# Fitting a helical minibinder to a RidA family protein

How do you grip a surface where small hydrophobic patches lie among charged side chains? This site on a RidA family protein from Microbacteriaceae offers alanine, valine and leucine for packing, with glutamate and arginine close by. A binder has to cover the former without stranding the latter away from water or a partner.

Target sequence: MTTRATLVPQPKGPYATTRRVGDVLYLSGQGSIDVATGDAVLDDIGAQTRRTLENVEALLASEGFALEDLAQIVCFLTDMDEWPAMNEAYAAYLSDRAHPVRTAVEVSRLPFGISVEMSCIAHRPAARG

Starting 65-residue minibinder: SIYKARMRELRRLRIALIVIIIGVQNGTLTEVTPEEFEEYKRQLKQASADFDAVEALYKAEQAAQ

In silico complex, binder last:
């Protein structure tokens, strides 16, 4: 028996891990990793921010959450001088869909040579009756 | 602009493909054959290339304004 299902690579996604506790979803730090190849997208900070938020949105969706459920984001930057360009891409991406609280800090290095990483917490609102 | 609308469509496609790929990789999506999985990865690569191409056109449009 040689089904292709048994040949699928087995790494537990080093890019993304979620933990659900009741109505809260914790996401591991996300970066600009292409999930199909495992390679980092190292274009400008705006491109990296967009790719990072796409990964966040996909992880949320995979757990039945949505972008508007984001409650908190911590942004890690390797160069605070890039904060305005990061913020522009971030604001364009979230638009009026999500308004999490946010902290941004500068760090010496991030994995894979990326310039931005985001740690996210989401909370699904109580159902409206 | 038409390029911005196209980028939004490609973003939505990329997110849908990322969800599928993550689901296969972590074992939560078990109904995808290996052949389908490789096709989804190919589609993600194509959508990424298409996005980059459209983004270049959008940036050129902005520079001309």
């Amino acid at each position: 028996m040689t089904t292709r299902a048994t040949l699928v690579p087995q790494p537990k996604g080093p890019y993304a891990t979620t933990r659900r506790v009741g109505d809260v979803l914790y996401l591991s730090g996300q970066g600009s990793i292409d999930v199909a190849t495992g390679d980092a997208v190292l274009d400008d900070i705006g491109a990296q921010t967009r790719r990072t938020l796409e990964n966040v949105e996909a992880l949320l969706a995979s757990e039945g959450f949505a972008l508007e459920d984001l409650a908190q984001i911590v942004c890690f930057l390797t160069d605070m001088d890039e904060w305005p360009a990061m913020n522009e891409a971030y604001a364009a991406y979230l638009s009026d869909r999500a308004h999490p609280v946010r902290t941004a800090v500068e760090v010496s290095r991030l994995p894979f040579g990326i310039s931005v990483e985001m740690s996210c917490i989401a909370h699904r609102p109580a159902a409206r009756g | 602009s038409i390029y911005k609308a196209r980028m939004r469509e490609l973003r939505r496609l990329r997110i849908a493909l990322i969800v599928i790929i993550i689901g296969v990789q972590n074992g939560t999506l078990t109904e995808v054959t290996p052949e389908e999985f490789e096709e989804y990865k190919r589609q993600l690569k194509q959508a990424s290339a298409d996005f980059d191409a459209v983004e270049a056109l959008y940036k050129a449009e902005q520079a001309a304004q």

The binder's first helix lies along the target helix bearing E54, A58 and S62, and reaches the target loop at V35 and A36. Its second helix touches that loop and target R50. All structures and outcomes here are computed predictions, unconfirmed by experiment. Each design edits the best design so far and is compared with it.

1. R8E+I18M comes out ahead in the prediction. In the first helix, M18 keeps isoleucine's contacts with target V35 and A58 and adds E54 and N55, plausibly because methionine is longer and more flexible. The pose shifts, and binder R11 trades target Y93 for a salt bridge with E57. Position 8 makes no lasting contact either way, but the edits cannot be credited separately. Both carry forward.

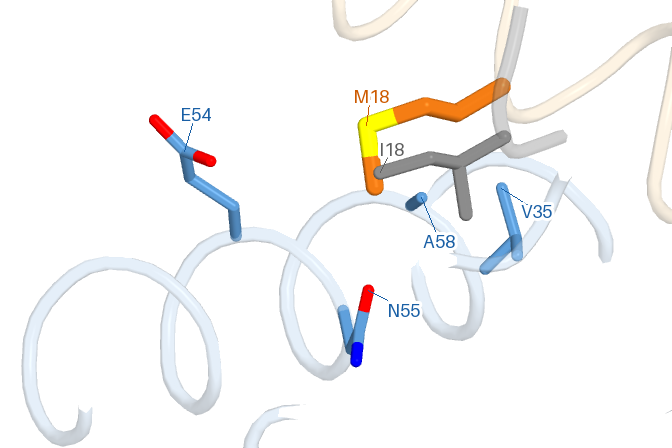
I18M beside target V35, E54, N55 and A58, with the old side chain gray, the new one orange and target residues blue. Each close-up shows one of several predicted models, with close polar atoms joined by dashes; the description keeps to bonds found in a majority of the models.

2. With M18R+L44I, computed binding drops sharply, and the model cannot place the binder reliably. Arginine's bulky charged tip may fit poorly where methionine lay against target V35 and A58. However, L44, on the second helix, grazed target V35 and A36, so its replacement could also matter.

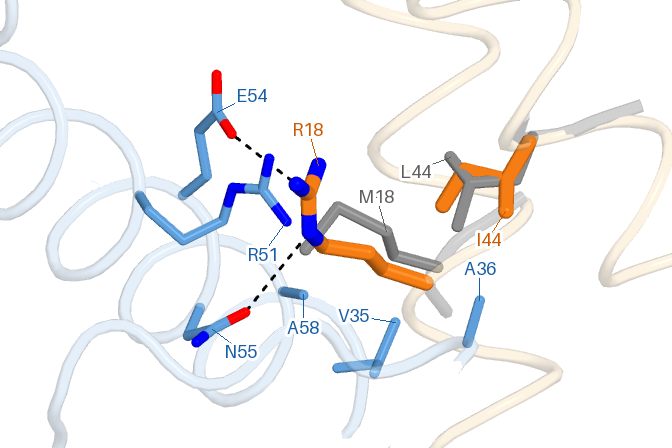
M18R and L44I near target V35, A36, E54 and A58.

3. I15A+I22V falls far behind in the prediction, with no trustworthy binding pose. Binder I15 rested on target E54 and E57, and I22 on A58 and L59. Both edits shorten side chains on the contact face, which probably leaves it underpacked.

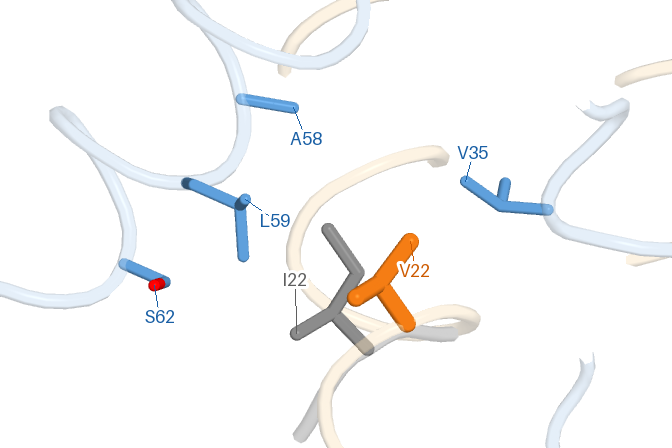
I22V laid onto the earlier design's pose, near target V35, A58, L59 and S62.

4. M18L+Q25N lowers computed binding. The pose shifts, and leucine retains target E54 and A58 but loses V35 and N55, suggesting that it spans this patch less well than methionine. N25, though shorter than glutamine, preserves the hydrogen bond to the target's V35 backbone.

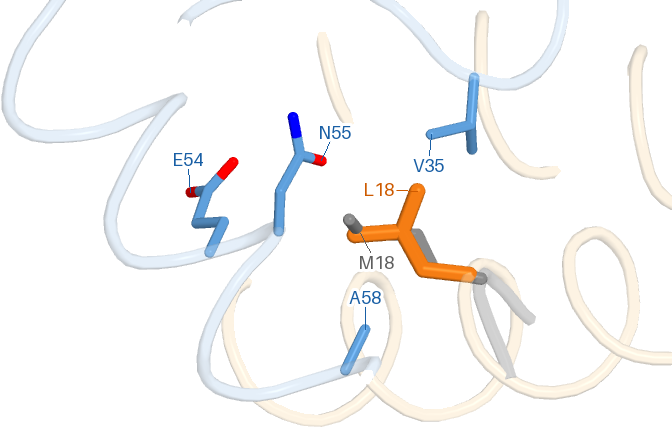
M18L beside target V35, E54, N55 and A58.

5. R11L+K41N comes out far behind in the prediction. L11 packs against target E54 and Y93 and removes a like charge near R97, but it gives up the salt bridge with E57. N41, on the second helix, still touches target A36 as lysine did, making the lost charge pair the likelier cost.

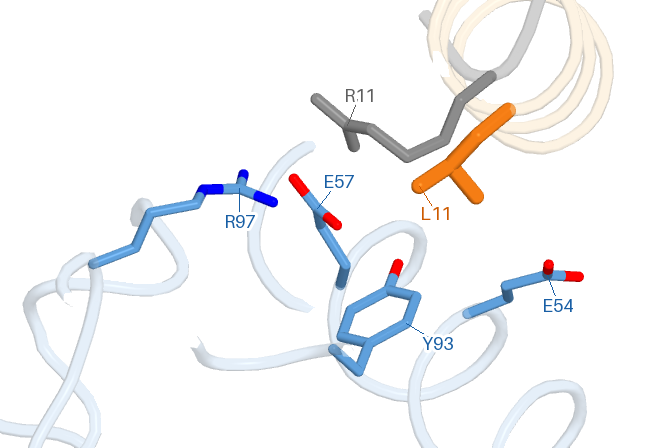
R11L among target E54, E57, Y93 and R97.

6. Computed binding falls steeply for M18P+I22H, and the binder's placement becomes uncertain. Proline tends to disrupt a helix, here at a central contact. Histidine puts a polar ring where isoleucine met the target's nonpolar A58 and L59. Either could be responsible.

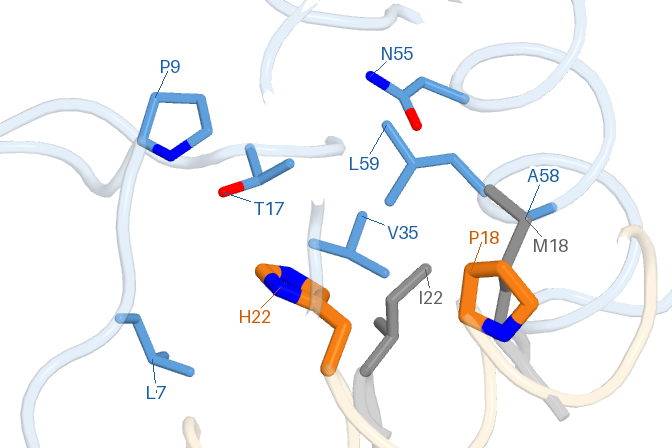
I22H and M18P laid onto the earlier design's pose, near target V35, N55, A58 and L59.

7. R14L+M18Q finishes far behind in the prediction, without a dependable pose. Leucine removes the first helix's salt bridge to target E54, along with a like charge near target R51. Glutamine has roughly methionine's reach, but its amide may suit target V35 and A58 less well.

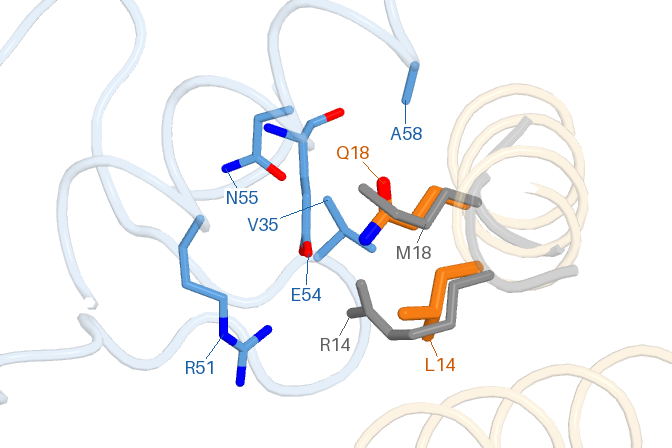
M18Q and R14L near target V35, R51, E54 and A58.

8. M18L+L29D sends computed binding far down. This time L18 holds target V35 and A58 but misses E54 and N55. As the pose shifts, binder V19 leaves target A61, and binder I21 leaves V35 and A36. Loop position 29 has no regular target contact before or after, so any role for aspartate is unclear.

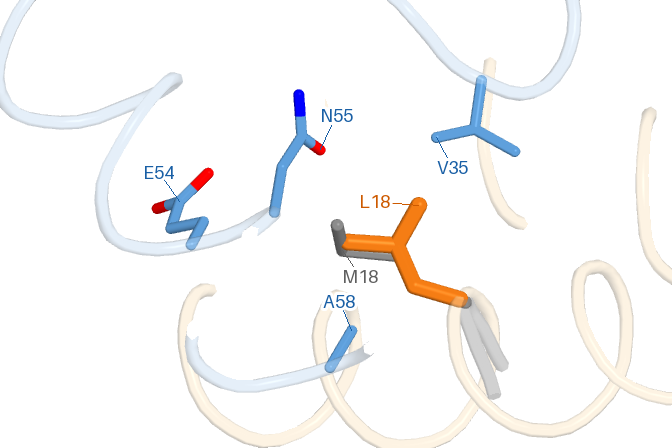
M18L with target V35, E54, N55 and A58.

9. For R14Y+G27K, the prediction comes out far behind and gives no reliable pose. Tyrosine replaces the salt bridge to target E54 with a bulky ring. G27 only brushed target M1, but glycine permits backbone angles that lysine disfavors, so the binder's loop may be strained.

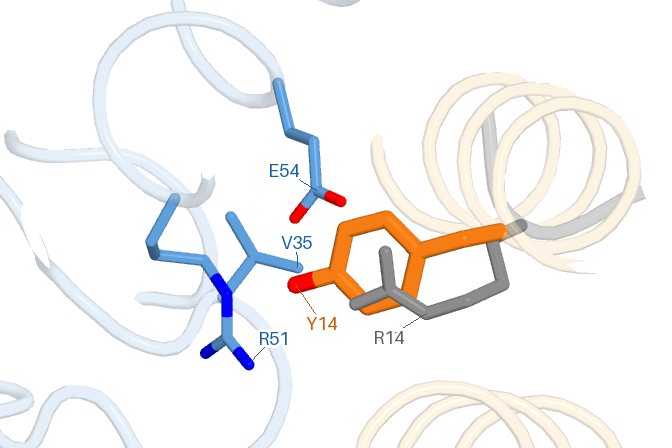
R14Y near target V35, R51 and E54.

10. R14I+L29N raises computed binding. I14 only grazes target E54, giving up the salt bridge but also the likely repulsion from target R51. Binder R11 regains target Y93, and binder D52 pairs with target R50. N29, like the leucine it replaces, makes no persistent contact. Neither edit is isolated, and leucine and tyrosine at 14 fared poorly in other pairings, so charge removal is no guarantee. Both edits carry forward.

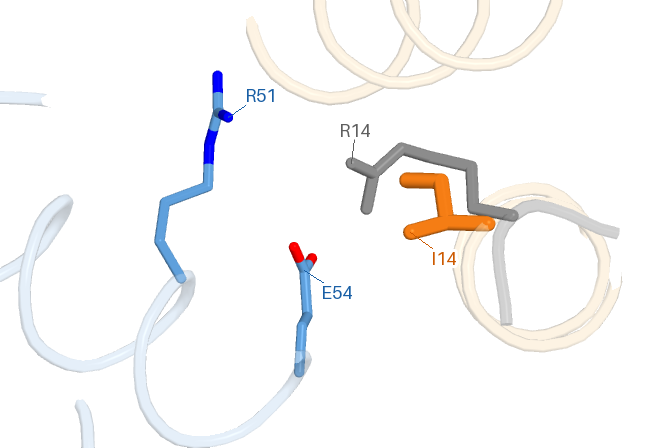
R14I beside target R51 and E54.

11. R11V+I22D leaves computed binding far lower and the pose unresolved. Valine cannot reproduce R11's salt bridge to target E57 and has less reach toward Y93 and R97. Aspartate brings a charge to the spot facing target A58 and L59, where shedding water would probably be costly.

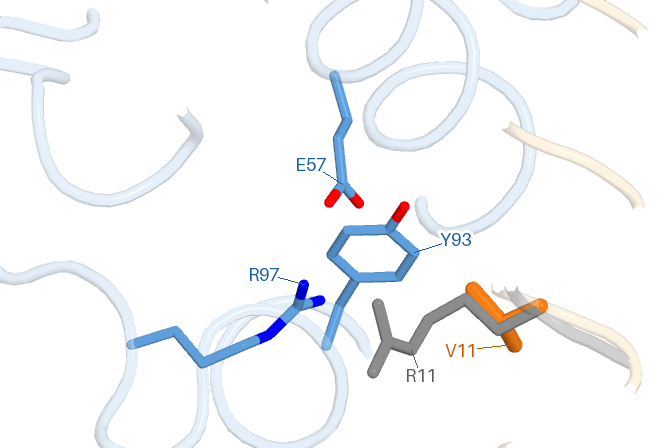
R11V laid onto the earlier design's pose, near target E57, Y93 and R97.

12. I22V+F51Y trails far behind in the prediction. V22 touches target V35 instead of A58 and L59, while binder V19 loses target A61 and S62. On the second helix, Y51 rests on target R50 as phenylalanine did. Binder E8 gains a salt bridge to target R97, apparently too little to offset the looser packing.

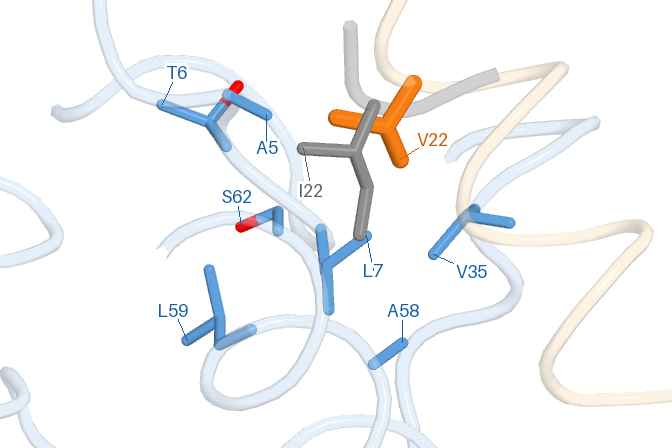
I22V near target V35, A58, L59 and S62.

13. With V19A+Q25S, computed binding goes down heavily. A19 keeps target A61 and S62 but loses A58, which binder I15 picks up. S25 gives up the hydrogen bond to the target's V35 backbone and only skims R4, A5 and T6. Both side chains may simply be too short.

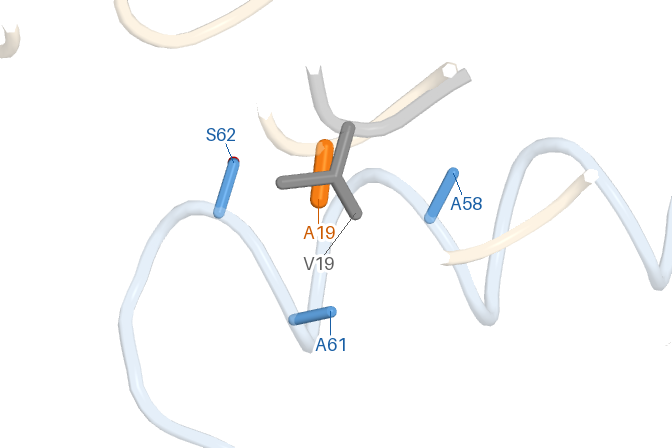
V19A facing target A58, A61 and S62.

14. R11H+D52E comes out behind in the prediction. Histidine still packs on target Y93, but offers E57 a hydrogen bond in place of a salt bridge. E52 keeps aspartate's charge yet no longer pairs with target R50, suggesting that side-chain length matters there too.

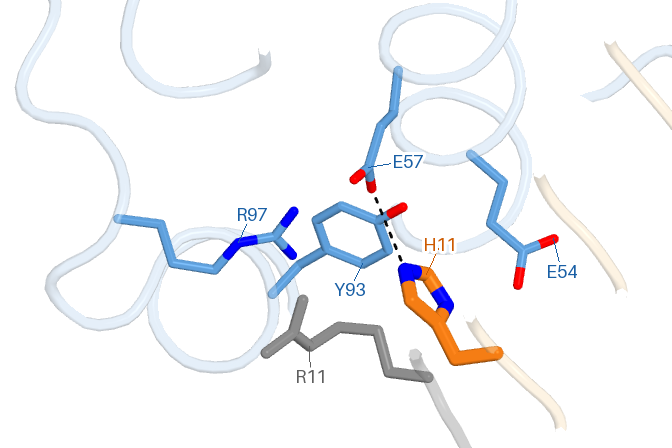
R11H among target E54, E57, Y93 and R97.

15. I21N+Q25M cuts computed binding sharply. Isoleucine packed against target V35, whereas asparagine makes only glancing contact with V35 and A36. M25 settles against target V8 and loses glutamine's hydrogen bond to the V35 backbone. Together they appear to release the binder's hold on this loop.

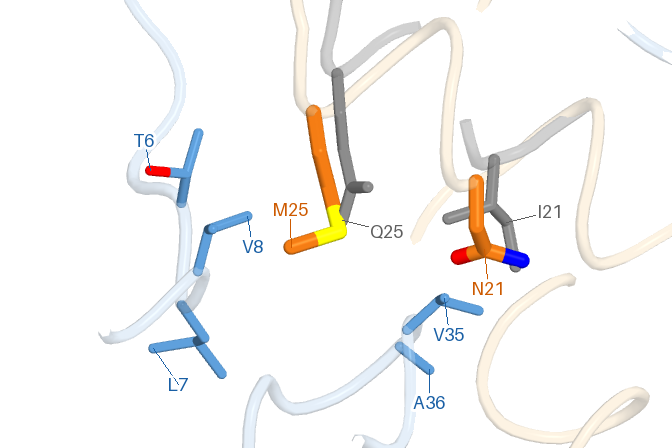
Q25M and I21N near target V8, V35 and A36.

16. I15V+M18K comes out about level in the prediction. V15 packs on target E57 and A58 rather than E54 and E57. K18 loses target A58, but lies along V35 and E54, forming a salt bridge with E54 and a hydrogen bond with N55. These polar bonds may compensate for the lost packing, so a charge can be accommodated here. The best design so far is retained.

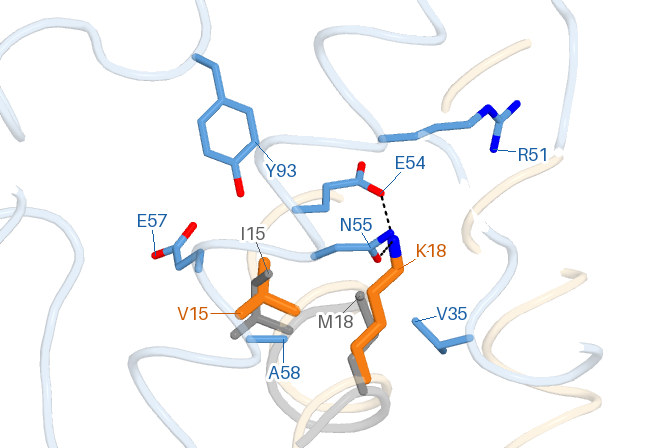
M18K and I15V near target V35, E54, N55, E57 and A58.

17. I15M+F51W ends far behind in the prediction. M15 adds target A58 to isoleucine's contacts with E54 and E57, and W51 stays on target R50. Elsewhere, binder R11 loses target Y93 and binder V19 loses A61. The new side chains may unsettle the fit, though these modest changes hardly explain so large a drop.

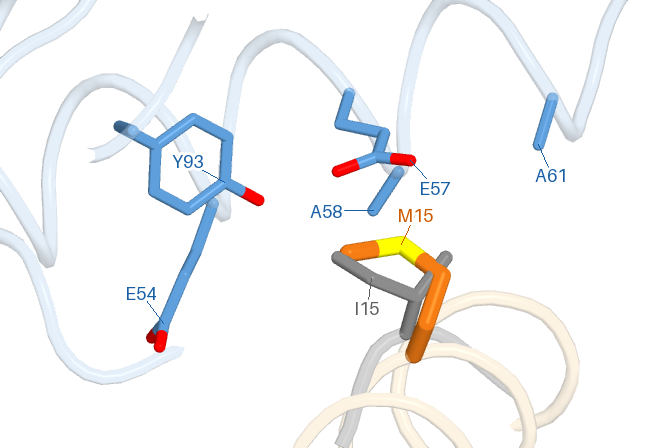
I15M near target E54, E57, A58 and Y93.

The best overall is design 10, carrying R8E+R14I+I18M+L29N. It comes out far ahead of the start in the prediction, with a confidently modelled interface.

Final sequence: SIYKARMEELRRLIIALMVIIIGVQNGTNTEVTPEEFEEYKRQLKQASADFDAVEALYKAEQAAQ

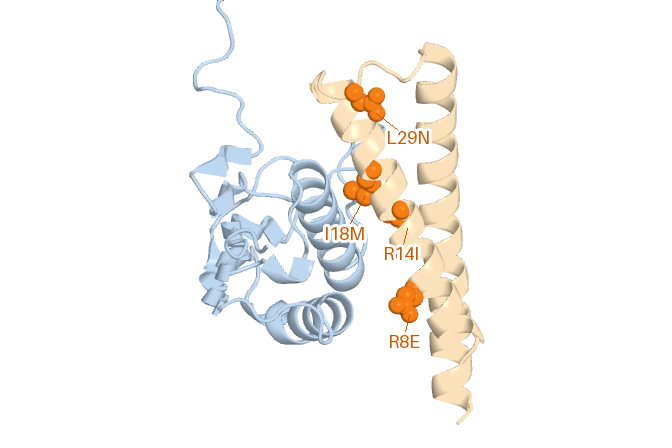
The final complex, with the target pale blue, the binder pale orange and side chains that differ from the start as orange spheres.

What does this target want? Since edits came in pairs, each preference is an inference. The predictions favor a hydrophobic stripe on the binder's first helix: I15 against target E54 and E57, V19 over A58, A61 and S62, I21 on V35, and I22 on A58 and L59. Binder position 18 favors a long, flexible side chain reaching target V35, E54 and N55, with methionine the choice and lysine a possible alternative.

Around that stripe, the predictions favor arginine at binder position 11 for target E57, isoleucine at 14 near target R51, and an amide at 25 for the target's V35 backbone. On the second helix, K41 rests on target A36, while F51 and D52 engage target R50. They argue against shrinking 19 or 22, placing polar groups at 21 or 22, putting proline in the contact helix, enlarging the ring at 51, or giving up the polar bonds at 11, 25 and 52.